# A minibinder against a GNAT family acetyltransferase

Target, a GNAT family acetyltransferase from Anaerofustis stercorihominis: MEIVKADINDFEIVKNITHDTIREVYPRYYSKGAVDFFLSHHSVNNIKEDLHNNRVYLIKENDEYIATVTINDNAINRFFVLPHFQGMGYGSRILDIIEKKILDKFETVSIDASFPAVSLYLKREYKYTSYHKLKTDNGDYLCYSEMELERS

Starting binder, 76 residues: MEEIEITLTGDNAALAVLFNGSIPEPFKAEVKTKDGVEEKTFTAKELAAYVFDGGYVVLYIEQEEKSATYVLRKRQ

Computed backbone of the complex, before any changes:
Amino acid sequence: MEIVKADINDFEIVKNITHDTIREVYPRYYSKGAVDFFLSHHSVNNIKEDLHNNRVYLIKENDEYIATVTINDNAINRFFVLPHFQGMGYGSRILDIIEKKILDKFETVSIDASFPAVSLYLKREYKYTSYHKLKTDNGDYLCYSEMELERS
Amino acid sequence: MEEIEITLTGDNAALAVLFNGSIPEPFKAEVKTKDGVEEKTFTAKELAAYVFDGGYVVLYIEQEEKSATYVLRKRQ
Repeated sequence: MEIVKADINDFEIVKNITHDTIREVYPRYYSKGAVDFFLSHHSVNNIKEDLHNNRVYLIKENDEYIATVTINDNAINRFFVLPHFQGMGYGSRILDIIEKKILDKFETVSIDASFPAVSLYLKREYKYTSYHKLKTDNGDYLCYSEMELERS
Repeated sequence: MEEIEITLTGDNAALAVLFNGSIPEPFKAEVKTKDGVEEKTFTAKELAAYVFDGGYVVLYIEQEEKSATYVLRKRQ
């Protein structure tokens, strides 16, 4: 497993990992309106902006890109593992590296967790800091948790 | 549109349980439908199956200090 910095030439790979994972996983947990809002939140423009600012990483395993993570200061944003590679320990191994990198410079690691991801962060001793319920234009709610890991 | 509510009580009852949280199992929950309130006992796996295999999605969660209520809607 290799973690590499992504650049703008990797845009399609980052977008596909992000959108394919949301489309396959999120409908089990969220209404259609909320899924559509998550997709629009991870827009082409937002992904390109993070790539231009050198915030984006790709995870490579056996010549395949299997995951992406975006890091902005102490925040882990847009962290997705392709569904086929979920449940195999990759998420935890990636977080082991990323958490050390952040905690070398910051007192905490911050994350916005969608419902499918909450259990992973709880097992890693992240604590809830807040919960968000946002009403979308079609009347559905977008819901997520802010969570934080402190340097021990 | 058909909505049901599932309420958990206790410290840190809230957001983790439906998604394999750290709350001791089995646990009790109140399931409120249009027909009334029923108390059920779940493991985390049983609650997830009841909700997601039952065809529901989480619309939102109402968080209180010592309880959380999952508001659920049938998947479209």

The site on the target combines a helix and loop running from Pro27 to Ser31, a helix bearing Phe115, Val118 and Leu122, and strands bearing Tyr128, Tyr131, Lys133, Asp140 and Tyr141. The binder meets this largely aromatic surface mainly with helix 1, helix 2 and strand 4.

Nothing here comes from a binding measurement: every structure and outcome is predicted. Each candidate mutates the baseline, the best binder so far, and is compared with it.

## Strand 4 and its neighbours

Candidate 1 carries Leu15Phe and Val57Glu. What the pair does to predicted binding is weaken it. In the baseline, Leu15 of helix 1 rests against the target's Tyr128 and Tyr131, while Val57 of strand 4 lies against its Tyr29, Tyr30 and Ser31. The mutant cannot be placed reliably, but a bulkier ring or a charge among tyrosines could disturb this packing.

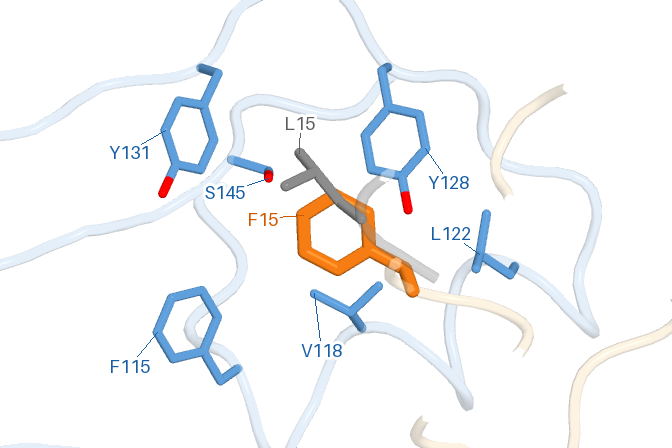
Leu15Phe near the target's Tyr128 and Tyr131, with the old side chain gray, the new one orange and target residues blue. These views use one predicted model apiece and draw its polar contacts as dashes; some don't hold up in repeat predictions, and the text doesn't count them.

Candidate 2 combines Val58Leu and Leu59Val. As far as modelled binding goes, they are highly detrimental. Val58 hydrogen-bonds backbone to backbone with the target's Tyr29 and packs against its Phe115, whereas Leu59 only grazes its Tyr141 and Cys143. No dependable complex emerges. Leucine branches farther from the backbone than valine and may fit position 58 poorly, though neither mutation is tested alone.

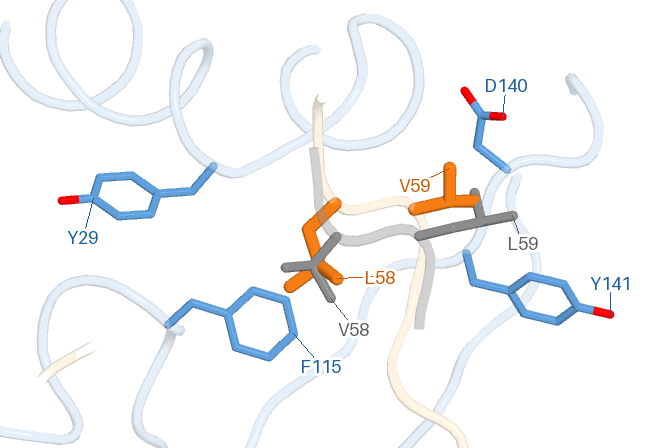
Val58Leu and Leu59Val with the target's Tyr29, Phe115, Asp140 and Tyr141.

Candidate 3 introduces Val57Ala and Leu59Phe. With these, the predicted complex seems about as tightly bound. The small Ala57 reaches only the target's Tyr30, while the larger Phe59 settles against its Asp140 and Tyr141. Elsewhere, the binder's Leu15 loses the target's Tyr131, and its Arg73 loses a salt bridge to the target's Asp140. Gains and losses may cancel, and the baseline stays.

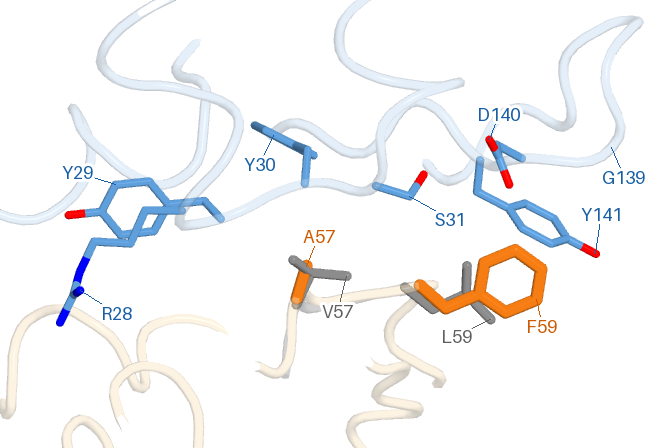
Val57Ala and Leu59Phe with the target's Tyr29, Tyr30, Ser31, Asp140 and Tyr141.

Candidate 4, Ile61Leu with Arg73Asn, is worth a look because it impairs computed binding. Ile61 of strand 4 packs against the target's Phe115 and Tyr131, and its backbone hydrogen-bonds to that tyrosine. Leucine keeps the size but changes the shape, and a neutral asparagine cannot replace the salt bridge from Arg73 of strand 5 to the target's Asp140. The mutant's placement is uncertain, and either change could be responsible.

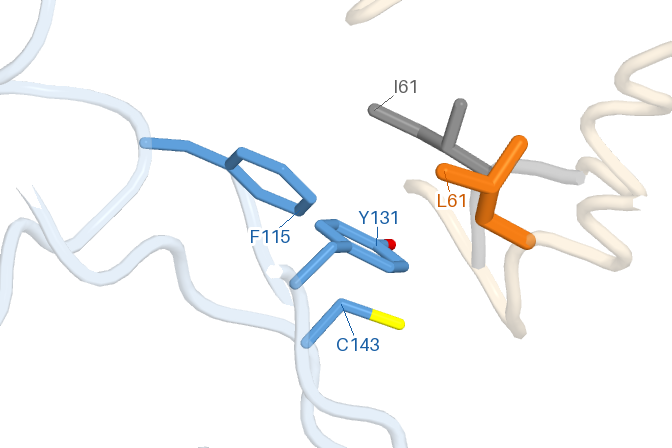
Ile61Leu beside the target's Phe115, Tyr131 and Cys143.

Candidate 5 pairs Tyr56Pro with Val58Ile. After these mutations, the binder is predicted to bind far more loosely, with no trustworthy position on the target. Tyr56 only brushes the target's Arg28, but it lies in strand 4, near the backbone bond from Val58 to the target's Tyr29. Proline lacks an amide hydrogen and often distorts strands, making it a likelier cause than the extra carbon of isoleucine.

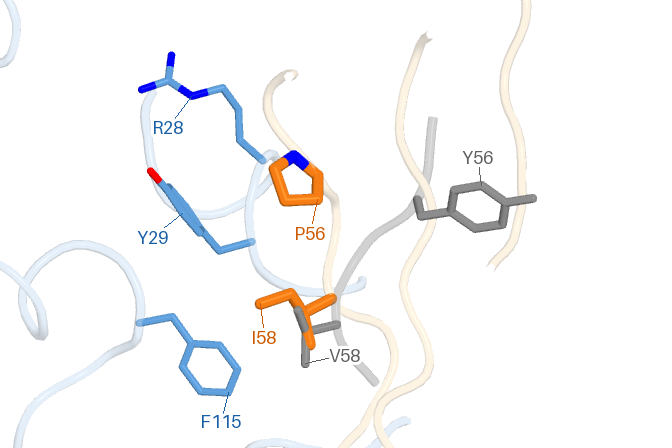
Val58Ile and Tyr56Pro with the target's Arg28, Tyr29 and Phe115.

## Salt bridges and aromatic contacts

Candidate 6 carries Glu62Tyr and Arg73Tyr. What they do to predicted binding is weaken it greatly. In the baseline, Glu62 pairs with the target's Lys133 and Arg73 with its Asp140. Uncharged tyrosines can form neither salt bridge and bring bulky rings, which may be why no convincing complex appears.

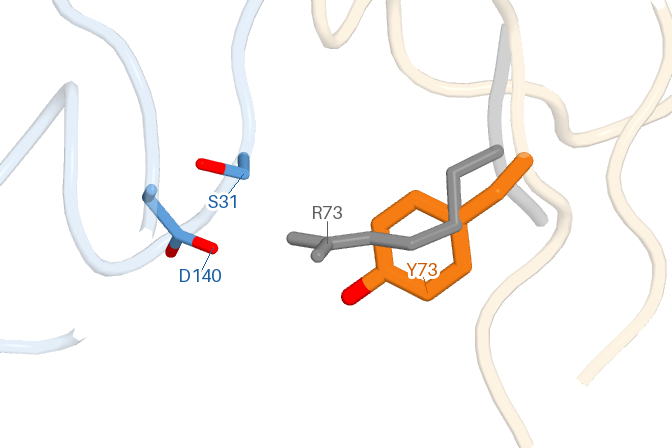
Arg73Tyr, laid onto the baseline's pose, near the target's Ser31 and Asp140.

Candidate 7 combines Phe52Tyr and Glu62Val. As far as computed binding goes, the combination is severely detrimental. Phe52 of helix 2 leans on the target's Arg28 and Tyr29, where an added hydroxyl might lack room or a partner. Valine at 62 also removes the charge facing the target's Lys133. The mutant's contacts are too uncertain to separate these explanations.

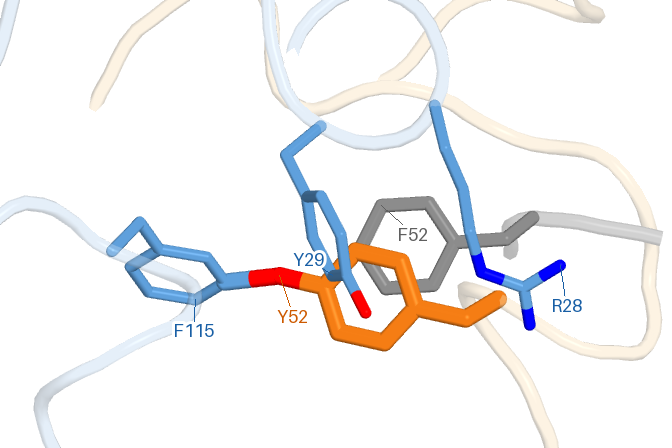
Phe52Tyr beside the target's Arg28, Tyr29 and Phe115.

Candidate 8 introduces Phe19Lys and Val58Ala. With these, the modelled complex seems much more loosely bound and has no reliable arrangement. Phe19 of helix 1 packs against the target's Tyr29 and Phe115, the same residues that Val58 engages. Trading a ring for a charge while shortening the valine plausibly strips this patch of its hydrophobic cover.

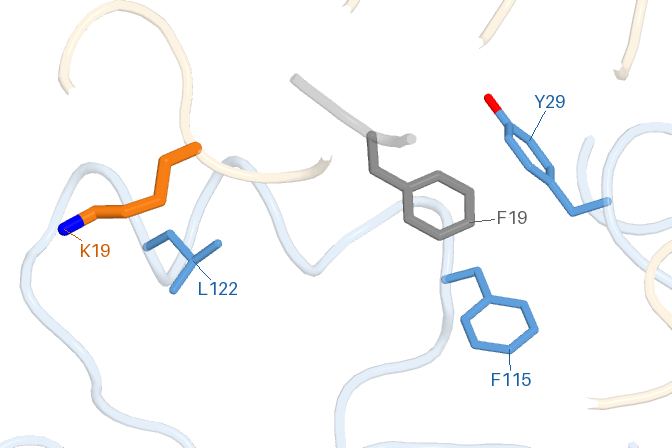
Phe19Lys, laid onto the baseline's pose, among the target's Tyr29, Phe115 and Leu122.

## The stretch from Tyr29 to Lys133 on the target

Candidate 9, Glu5Thr with Glu62Asp, deserves a look because it greatly improves predicted binding. Position 5, in strand 1, makes no lasting target contact before or after, and the shorter Asp62 keeps the salt bridge to the target's Lys133. New packing appears elsewhere: the binder's Ala16, Phe19 and Asn20 meet the target's Tyr128, Val118 and Leu122, respectively. Threonine suits strands and may steady the fold, but neither mutation can be credited alone. Both enter the baseline.

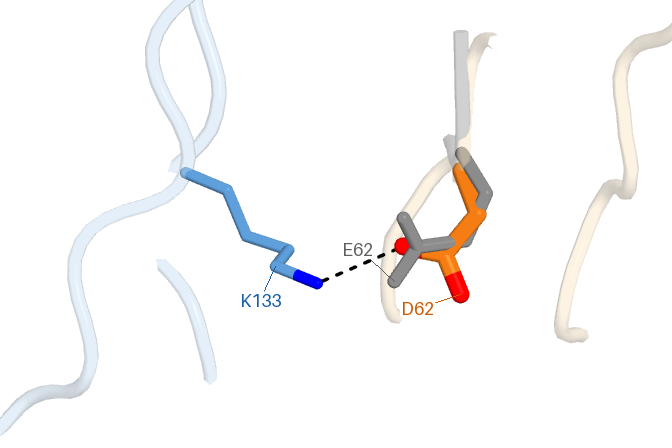
Glu62Asp opposite the target's Lys133.

Candidate 10 pairs Val58Ile with Asp62Glu. After these mutations, the binder is expected to bind much as before. Ile58 keeps the backbone bond to the target's Tyr29 and the packing on its Phe115, and Glu62 still pairs with its Lys133. Both positions seem to accept a close relative, and the baseline is unchanged.

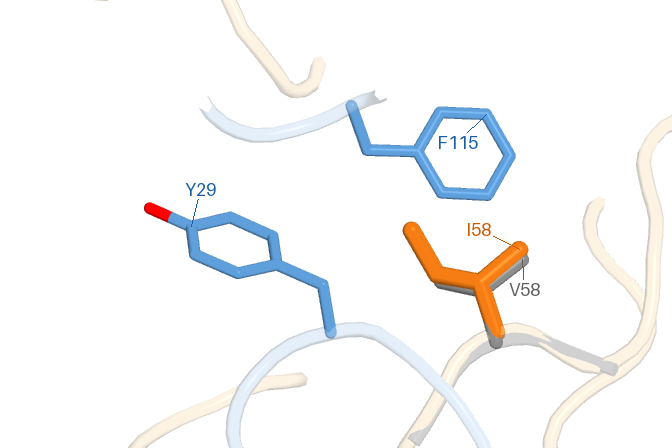
Val58Ile with the target's Tyr29 and Phe115.

Candidate 11 carries Val58Ile and Lys66Asn. What these do to modelled binding is weaken it. Ile58 again preserves valine's contacts, and loop position 66 has no steady hold on the target either way. The backbone of the binder's Phe19 gains a hydrogen bond to the target's Ser119, while its Ala16 stops packing on the target's Tyr128. Helix 1 may shift, but the contacts at the mutated positions do not explain the decline.

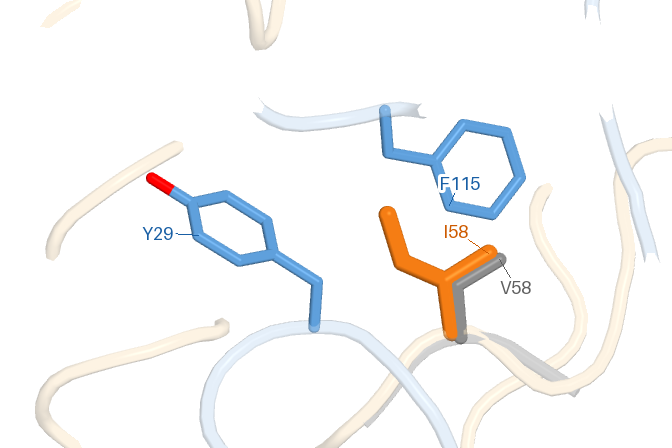
Val58Ile next to the target's Tyr29 and Phe115.

Candidate 12 combines Asp53Asn and Val57Thr. As far as predicted binding goes, they are very detrimental, leaving no credible placement. In this baseline, Asp53 of helix 2 forms a salt bridge with the target's Arg28, and Val57 packs against its Tyr29 and Tyr30. Both swaps preserve shape, so the cause may be chemical: a lost charge, a hydroxyl against aromatic rings, or both.

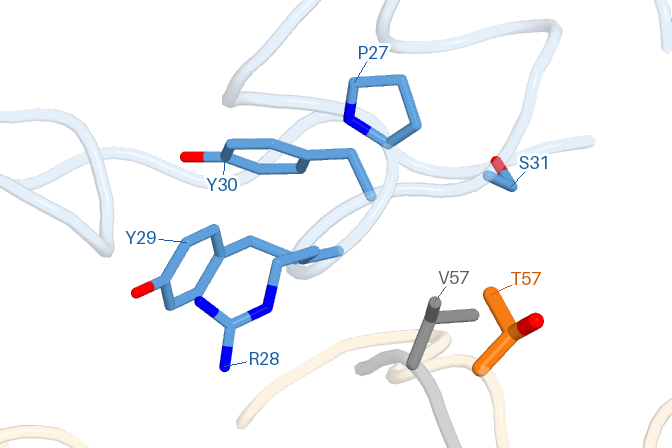
Val57Thr along the target's Pro27, Arg28, Tyr29, Tyr30 and Ser31.

Candidate 13 introduces Leu59Arg and Asp62Ser. With these, the computed complex seems far more loosely bound, and its geometry is unresolved. Leu59 lightly touches the target's Ser31, Tyr141 and Cys143, none of which offers arginine a countercharge. Serine also gives up the salt bridge to the target's Lys133, so either mutation could contribute.

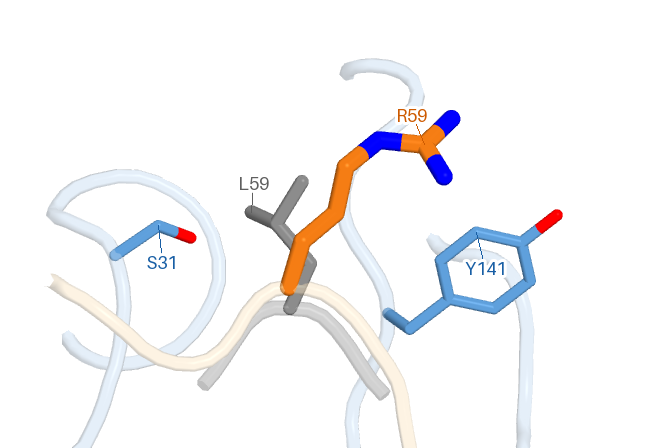
Leu59Arg, laid onto the baseline's pose, near the target's Ser31 and Tyr141.

## Helix 2, strand 4 and the binder's loops

Candidate 14, Gly21Glu with Phe52Leu, merits a look because it impairs modelled binding. Phe52 packs on the target's Tyr29 in this baseline, and Leu52 touches both that residue and the target's Arg28. Loop position 21 has no stable target contact in either form. The contacts alone do not account for the loss; the ring may pack better than leucine, or the loop may need glycine's flexibility.

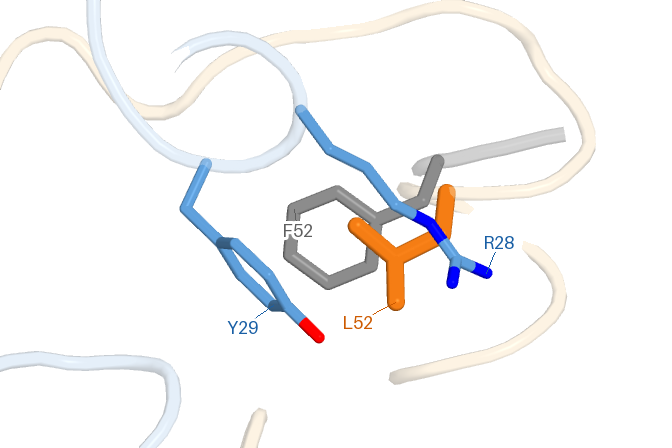
Phe52Leu beside the target's Arg28 and Tyr29.

Candidate 15 pairs Pro26Glu with Val58Ile. After these mutations, the binder is predicted to bind much tighter. Ile58 retains the backbone bond to the target's Tyr29 and the packing on its Phe115, while loop position 26 makes no persistent target contact. The contacts leave the gain unexplained. Isoleucine has brought no gain with other partners, which hints at an indirect effect of Glu26 or of the combination. Both mutations join the baseline.

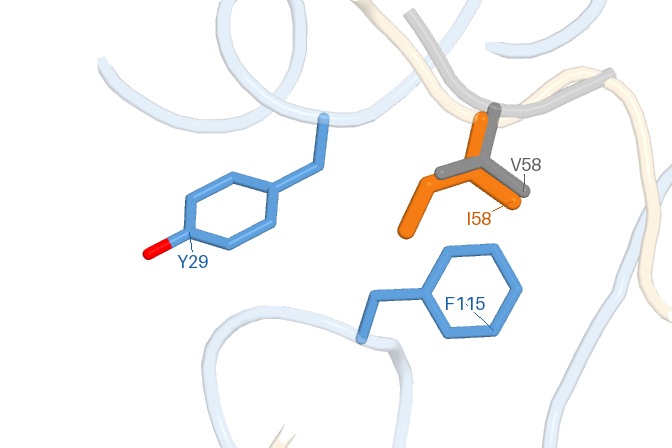
Val58Ile alongside the target's Tyr29 and Phe115.

Candidate 16 carries Asn20Asp and Glu25Leu. What they do to computed binding is weaken it. Asn20 packs against the target's Leu122, but Asp20 hardly reaches it, perhaps because a carboxylate prefers water to a hydrophobic neighbour. Position 25 has no steady target contact, although a leucine could alter its loop.

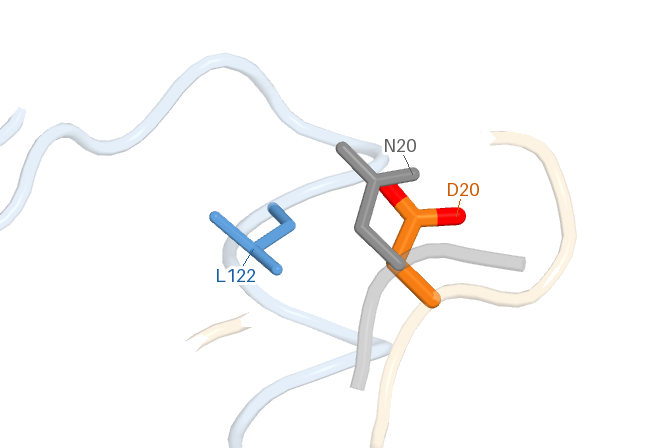
Asn20Asp near the target's Leu122.

Candidate 17 combines Asp53Asn and Asp62Glu. As far as predicted binding goes, they are about neutral. Asp53 no longer holds the target's Arg28 in this baseline, so Asn53 has no salt bridge to lose. Glu62 keeps the pairing with the target's Lys133, again suggesting that charge matters more than length there. The baseline stays.

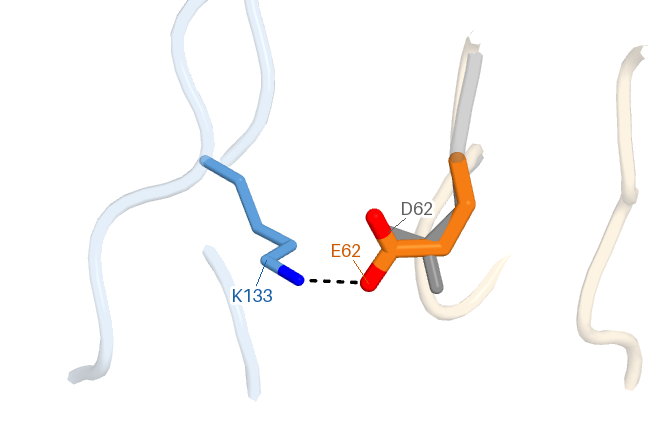
Asp62Glu opposite the target's Lys133.

## What the target wants

The best design is candidate 15, which carries Glu5Thr, Pro26Glu, Val58Ile and Glu62Asp. Its interface is modelled with confidence, and it is predicted to bind far better than the starting binder.

Final binder: MEEITITLTGDNAALAVLFNGSIPEEFKAEVKTKDGVEEKTFTAKELAAYVFDGGYVILYIDQEEKSATYVLRKRQ

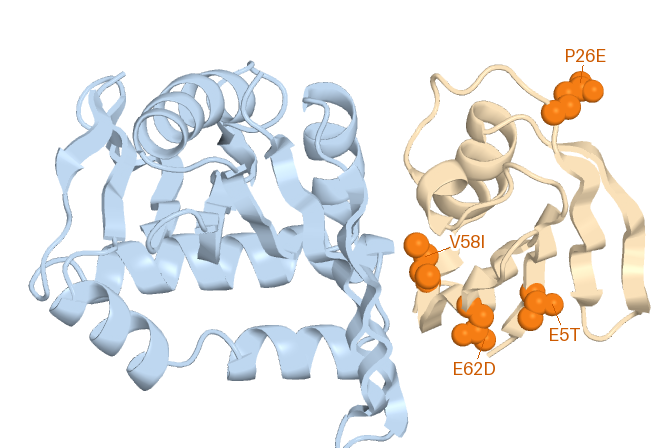
The whole final complex, with the target pale blue, the binder pale orange and side chains that differ from the start as orange spheres.

The predictions favor a binder strand held by backbone hydrogen bonds, from position 58 to the target's Tyr29 and from position 61 to its Tyr131. Beta-branched hydrophobic side chains, valine or isoleucine at 58 and isoleucine at 61, cover the target's Phe115. Alongside them, the binder's Val57 meets the target's Tyr29 and Tyr30, and its Tyr60 meets the target's Lys133 and Tyr141. Position 62 wants an acid, aspartate or glutamate, facing that lysine.

Around this strand, the models favor mostly nonpolar packing: the binder's Leu15 and Ala16 at the target's Tyr128, Phe19 at its Phe115 and Val118, a neutral Asn20 at its Leu122, and Phe52 at its Tyr29. The salt bridges from binder positions 53 and 73 are absent from the final design and appear dispensable there.

Since every candidate changes two residues, the cautions are inferences. The predictions argue against proline in strand 4, polar side chains at 57, leucine or alanine at 58, new charges at 19, 20 or 59, and losing the acid at 62.